Designing a minibinder for a Haloferacales Orc1/cdc6 protein

The target is an Orc1/cdc6 family replication initiation protein from Haloferacales.

Target sequence: MSGRPPHVKHILRALALLTEQTDRQQFRTAELYDMYTNIADEVDTAPLSYDRVQRLLKEQAFLSVTESEHTGSGHKEGSYRVHRLLGSPEIVTKGLNR

Starting binder sequence: DEEIIKEMKRLFVRLRRKAERQRNPTTRELLDTFLDILEYFIENPENFSRSEMNELLDFLERFMDRLDEQQ

All structures and binding effects described here come from computational prediction, not from laboratory measurement.

1. The first candidate applies T26D/Q70L to the starting design, and predicted binding is much weaker. Binder T26 hydrogen-bonds to target E59; aspartate finds a salt bridge with target R52 but puts a negative charge beside E59. Binder L70 packs against target F62 and L63, yet cannot keep glutamine's hydrogen bond to the target Q60 backbone. Repulsion and lost hydrogen bonds may both contribute. The starting design remains the running best.

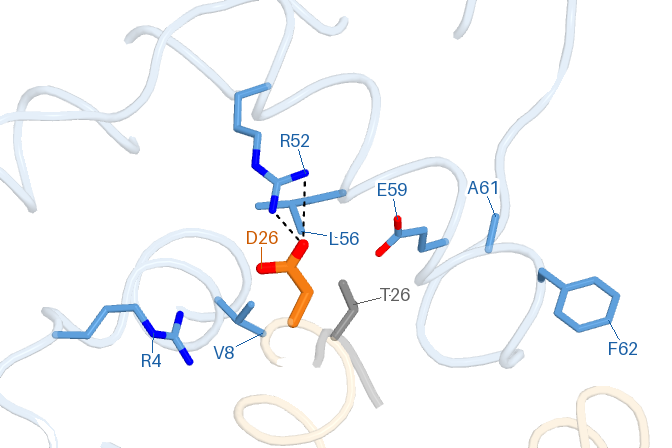
Binder T26D near target R52, L56 and E59, with the old side chain gray, the new one orange and target residues blue. Throughout, dashed lines are the polar contacts of just the one model drawn; the text goes by what most predictions agree on, which may be fewer bonds.

2. With I37D/L56I, predicted affinity falls sharply. The candidate has no reliable bound pose, so only the original contacts can guide us. Binder I37 lies against target G95 and L96, and binder L56 against target I91. Burying a charge on such a nonpolar surface is usually costly, which makes aspartate a suspect, although the isoleucine may share the blame.

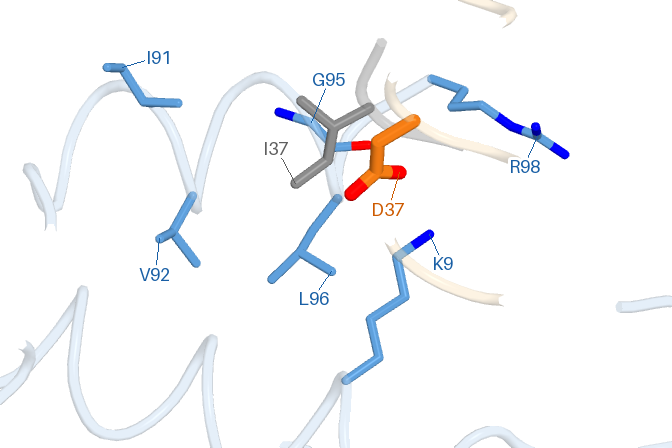
Binder I37D with target I91, V92, G95 and L96.

3. E29D/R66K is predicted to diminish binding. Both replacements preserve charge but alter reach. The shorter binder D29 pairs with target R4 and gives up glutamate's hydrogen bond to the target V8 backbone. Binder K66 rests on target L63 and S64, without arginine's hydrogen bond to the S64 backbone. Matching charge does not guarantee matching contacts.

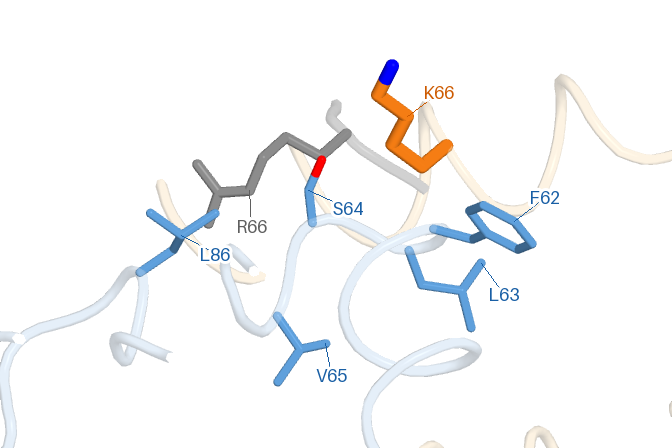
Binder R66K beside target L63, S64 and L86.

4. The F48K/F59V candidate is expected to be a far weaker binder. In the binder's loop, F48 packs against target K94, whereas lysine finds no lasting partner. On helix 3, binder F59 covers target G87 and V92, while the small valine only grazes target L86 and G87. Removing both aromatic rings probably leaves too much surface uncovered.

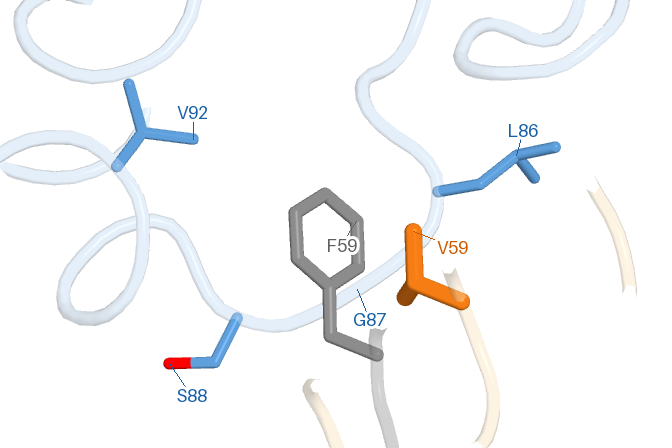
Binder F59V with target L86, G87, S88 and V92.

5. Next comes I37L/L56P/R66A, for which predicted binding is much weaker. Binder L37 keeps the contacts with target G95 and L96, and binder P56 still reaches target I91. Proline, however, lacks the backbone NH that a helix needs and may distort helix 3. Binder A66 also loses arginine's hold on target S64 and L86. These possible costs cannot be separated here.

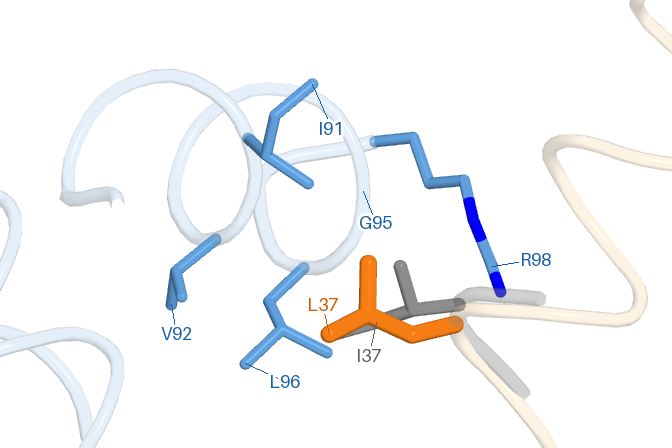
Binder I37L near target V92, G95 and L96.

6. L30V/F63L is predicted to be harmful. Binder L30 spans target V8, A61 and V65, but valine reaches only A61. Binder F63 sits on target S64 and V65, which leucine scarcely meets. Both side chains stay hydrophobic while shrinking, so looser packing is a reasonable explanation.

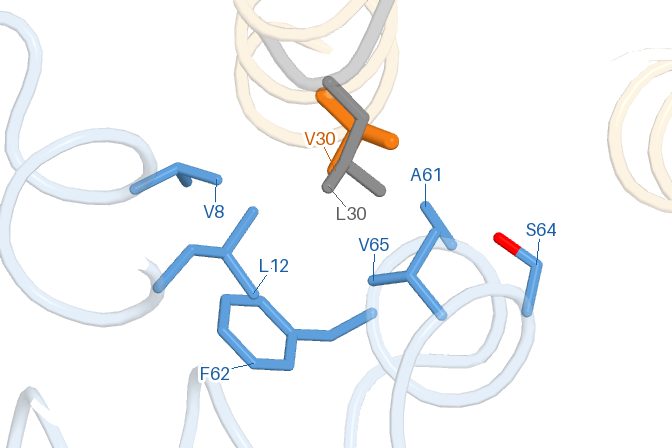
Binder L30V among target V8, A61 and V65.

7. For E29F/R66M, predicted affinity drops steeply, and the model cannot place the binder with any certainty. In the running best, binder E29 and R66 hydrogen-bond to the backbone of target V8 and S64, respectively. Neither nonpolar replacement can reproduce those bonds, though without a dependable structure this explanation stays tentative.

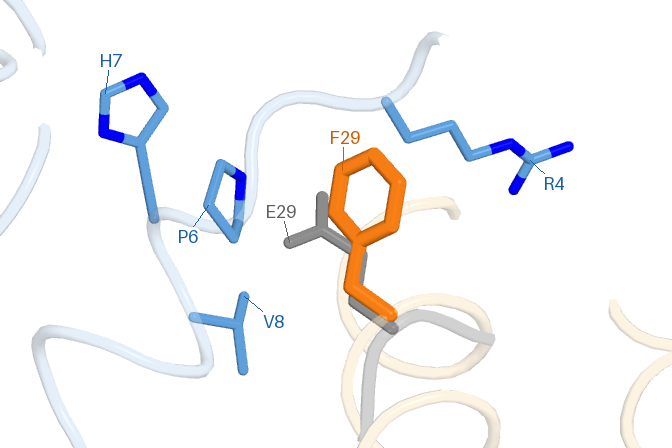
Binder E29F near target R4, P6, H7 and V8.

8. L56V/Q70W is predicted to diminish binding greatly. Binder V56 still contacts target I91, and binder W70 still lies against target Q60, though the hydrogen bond to its backbone is gone. Such modest contact changes do not fully explain so large an effect. Valine's poor helix propensity could play a part. The starting design is still the running best.

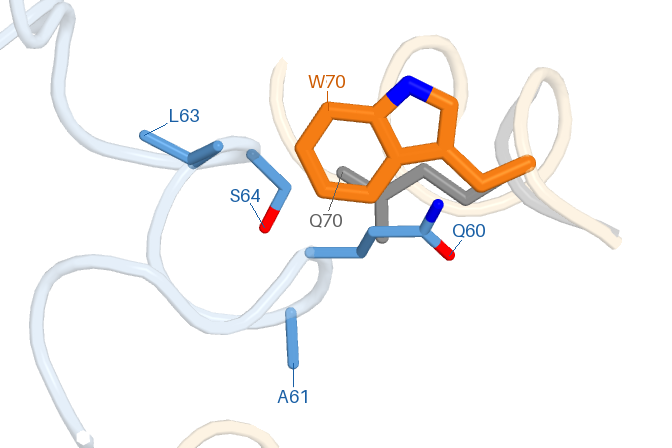
Binder Q70W beside target Q60, L63 and S64.

9. With F34M/F59W/R66K, predicted binding is stronger. Binder W59 keeps phenylalanine's contacts with target G87 and V92 and extends to target V65, L85, L86 and I91. It also hydrogen-bonds to the V65 backbone, something an indole NH can do and a phenyl ring cannot. Binder M34 stays on target V65, while binder K66 trades arginine's contacts for packing on target L63. Tryptophan is the likeliest contributor, but it is not tested alone. All three replacements enter the running best.

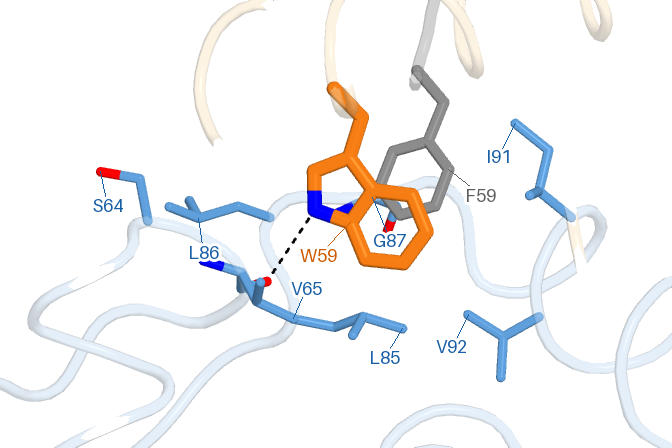
Binder F59W with target V65, L85, L86, G87, I91 and V92.

10. D36E/E52K is predicted to boost binding. Binder D36 makes only glancing contact, whereas glutamate, one carbon longer, forms salt bridges with target K9 and R98 and packs on target L96. Reversing the charge at binder position 52 exchanges a salt bridge to target K94 for one to target E90, adding a hydrogen bond to target S88 and packing on target I91. Either replacement could account for the gain, and both are carried forward into the running best.

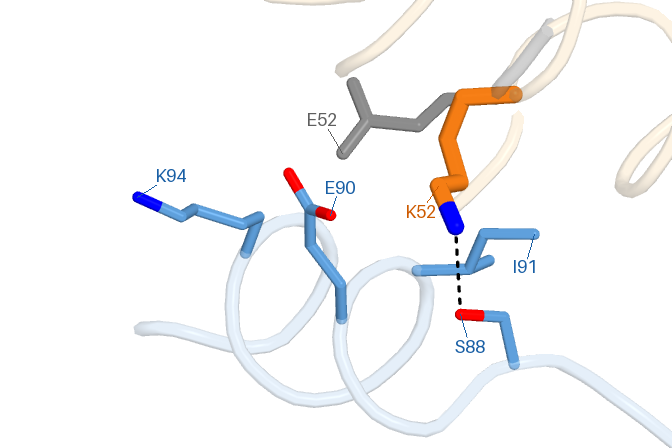
Binder E52K with target S88, E90, I91 and K94.

11. The M34R/E36K candidate is expected to be a much weaker binder, and no trustworthy pose emerges. Arginine introduces a charge where binder M34 meets the hydrophobic target V65. Lysine places a positive charge where binder E36 pairs with target K9 and R98. Charge burial and repulsion are both plausible causes.

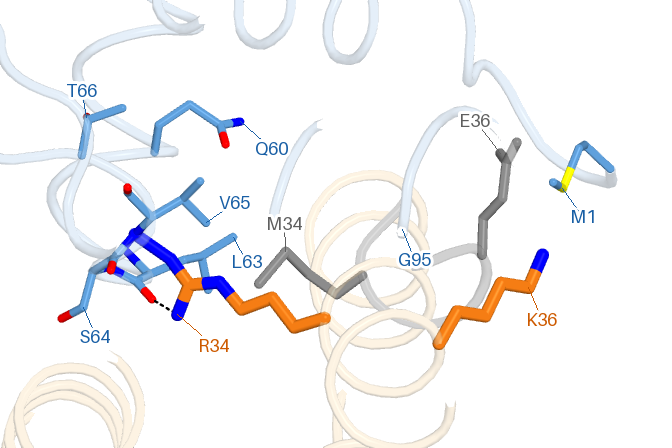
Binder M34R/E36K with target L63, S64, V65 and G95.

12. Under L30I/F63Y, predicted affinity falls. Binder I30 retains target V8, Q60 and L63 but exchanges target V65 for E59. Binder Y63 contacts target L63 and V65 just as phenylalanine does, and its hydroxyl gains no hydrogen bond to the target. As with valine earlier, a β-branched residue at binder position 30 misses V65, which may matter, though position 63 changes in both candidates too.

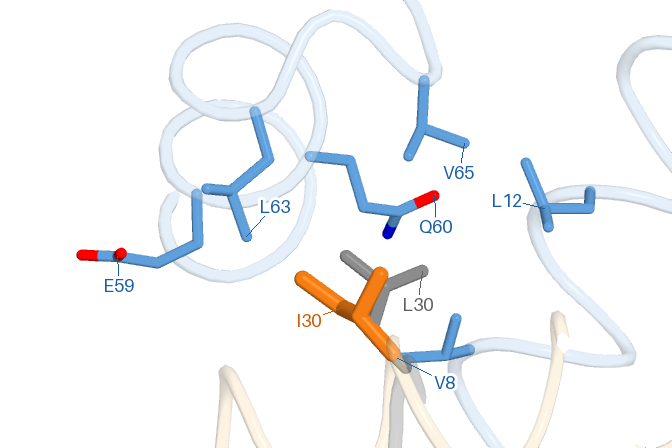
Binder L30I among target V8, E59, Q60, L63 and V65.

13. T26N/F48L is predicted to be harmless, leaving binding about the same. Binder N26 stays against target L56 and moves its hydrogen bond from target E59 to R52, without aspartate's negative charge. Binder L48 shifts from target K94 to E90 and I91, while binder K52 loses its salt bridge to E90. Gains and losses seem to balance, and the running best is unchanged.

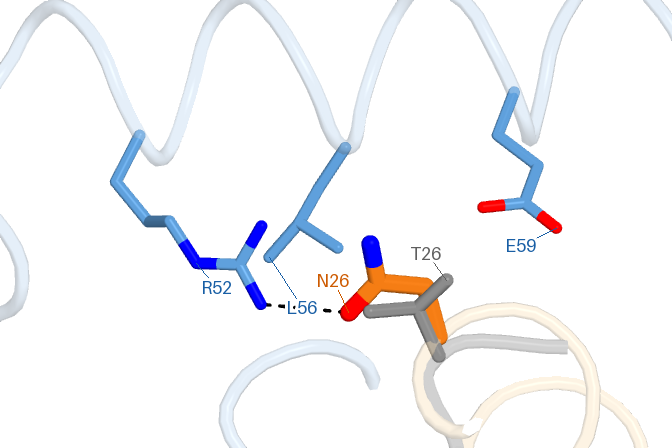
Binder T26N with target R52, L56 and E59.

14. E29Y/E55Y/F63S is predicted to be very harmful. Binder Y29 touches target V8 but loses glutamate's hydrogen bonds to the target H7 and V8 backbone. Binder S63 is too small to cover target L63 and V65, and binder W59 loses its hydrogen bond to V65. Binder Y55 adds packing on target G87, S88 and I91, apparently too little to compensate.

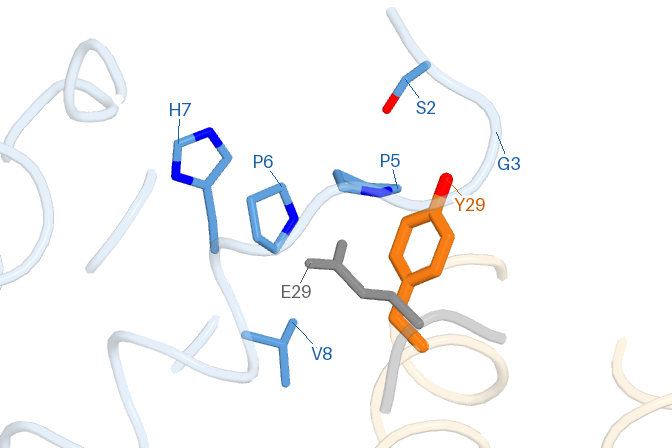
Binder E29Y near target P5, P6, H7 and V8.

15. With L56I/F63I, predicted binding is far weaker. Binder I56 remains on target I91, while binder I63 keeps target V65 but no longer reaches target L63. The hydrogen bond from binder W59 moves from the backbone of target V65 to that of S64. The ring of binder F63 may help seat the tryptophan, and two new β-branched residues may also destabilize helix 3.

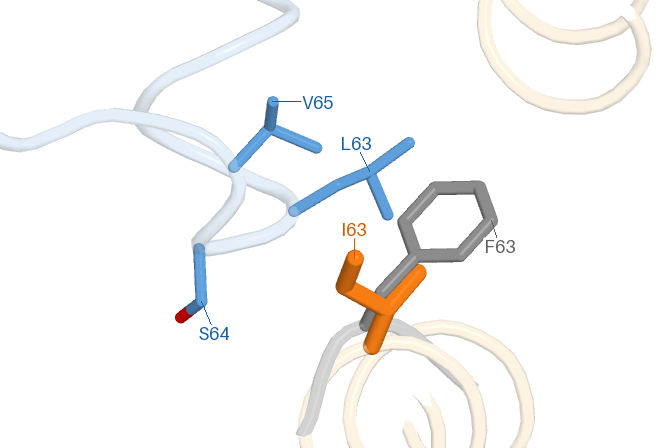
Binder F63I with target L63, S64 and V65.

16. For E29Q/I37T, predicted affinity falls a long way. Binder Q29 preserves the hydrogen bonds to the target H7 and V8 backbone and adds one to target P5, although it gives up the negative charge. Binder T37, smaller and more polar than isoleucine, touches target I91 and G95 but loses target L96. Poorer hydrophobic packing is one possible cause; an extra hydrogen bond clearly does not ensure a better prediction.

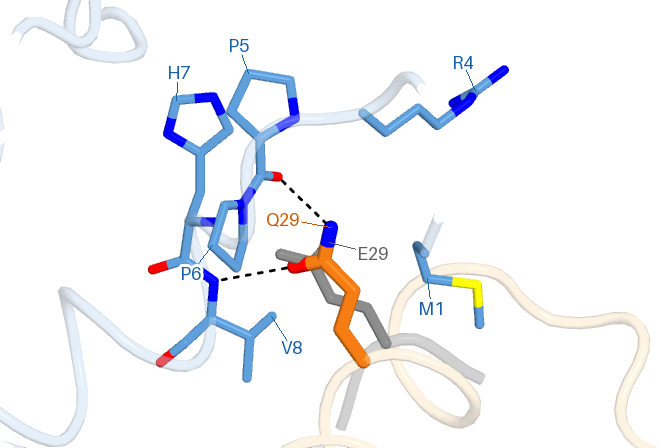
Binder E29Q beside target P5, P6, H7 and V8.

17. The P25Y/E36F/L56F candidate is expected to be a weaker binder. Binder Y25 reaches target R4, where proline has no stable contact, and binder F56 stays on target I91. Binder F36 still packs against target L96 but cannot form salt bridges with target K9 and R98. Their loss is the most visible cost and suggests that this site prefers an acid.

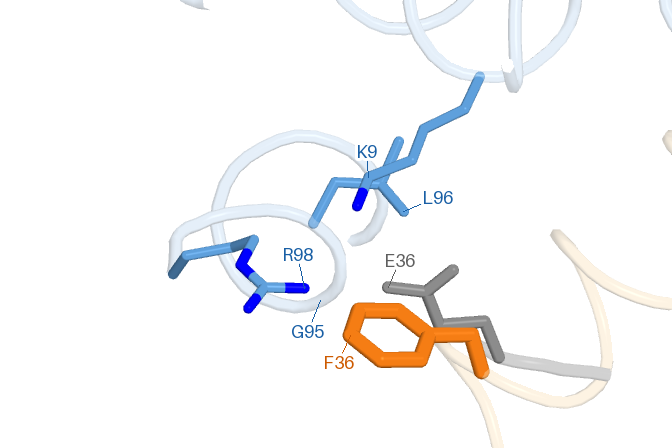
Binder E36F with target K9, L96 and R98.

18. T27I/T33V/W59I is predicted to diminish binding. Binder I27 loses threonine's hydrogen bonding to target E59, while binder V33 keeps target K9 and L96 and adds V8. Binder I59 merely brushes target G87 and I91, giving up tryptophan's broad packing and its backbone hydrogen bond. Like the earlier valine, it appears too small for this site.

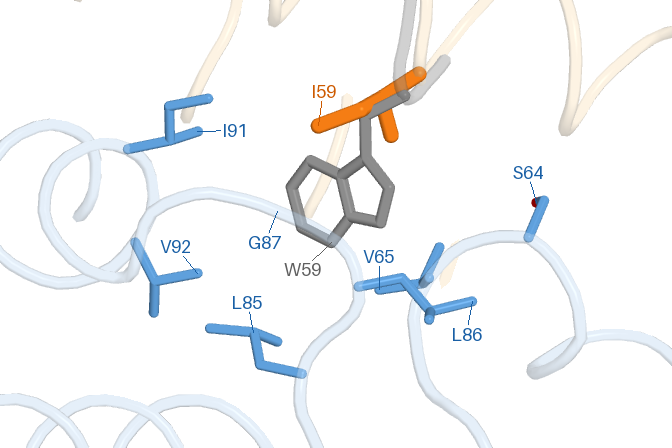
Binder W59I with target V65, L85, L86, G87, I91 and V92.

The best design overall is candidate 10, which carries F34M/D36E/E52K/F59W/R66K. Its predicted binding is much stronger than that of the starting design, and its interface is modelled with confidence.

Final binder sequence: DEEIIKEMKRLFVRLRRKAERQRNPTTRELLDTMLEILEYFIENPENFSRSKMNELLDWLERFMDKLDEQQ

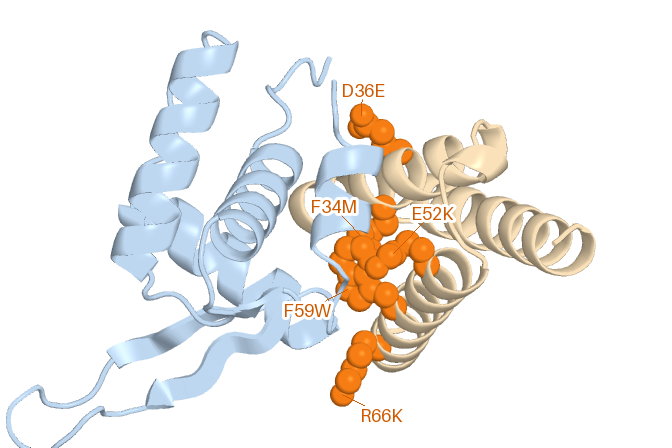
The whole final complex, with the target pale blue, the binder pale orange and side chains that differ from the start shown as orange spheres.

What does this target want from a binder? Every candidate changes several residues, so preferences at single positions are inferences. The predictions favor a hydrophobic center built from helices 2 and 3. Binder W59 supplies a large ring between target V65 and the stretch from L85 to V92, together with a backbone hydrogen bond. Around it, they favor binder L30 and F63 against target L63 and V65, binder M34 on target V65, binder I37 on target G95 and L96, and binder L56 on target I91.

At the edges, the predictions favor polar side chains with the right charge and reach: binder E29 for the target H7 and V8 backbone, binder E36 for target K9 and R98, and binder K52 for target S88 and E90. Near target E59, they favor neutral hydrogen-bonding residues at binder positions 26 and 27. Binder N26 and L48 are tolerated together.

The predictions argue against shrinking the central side chains, putting charges at binder positions 34 or 37, placing an acid beside target E59, and removing the acid that faces target K9 and R98. They also caution against proline or β-branched residues at binder position 56, and against trading backbone hydrogen bonds for hydrophobic bulk.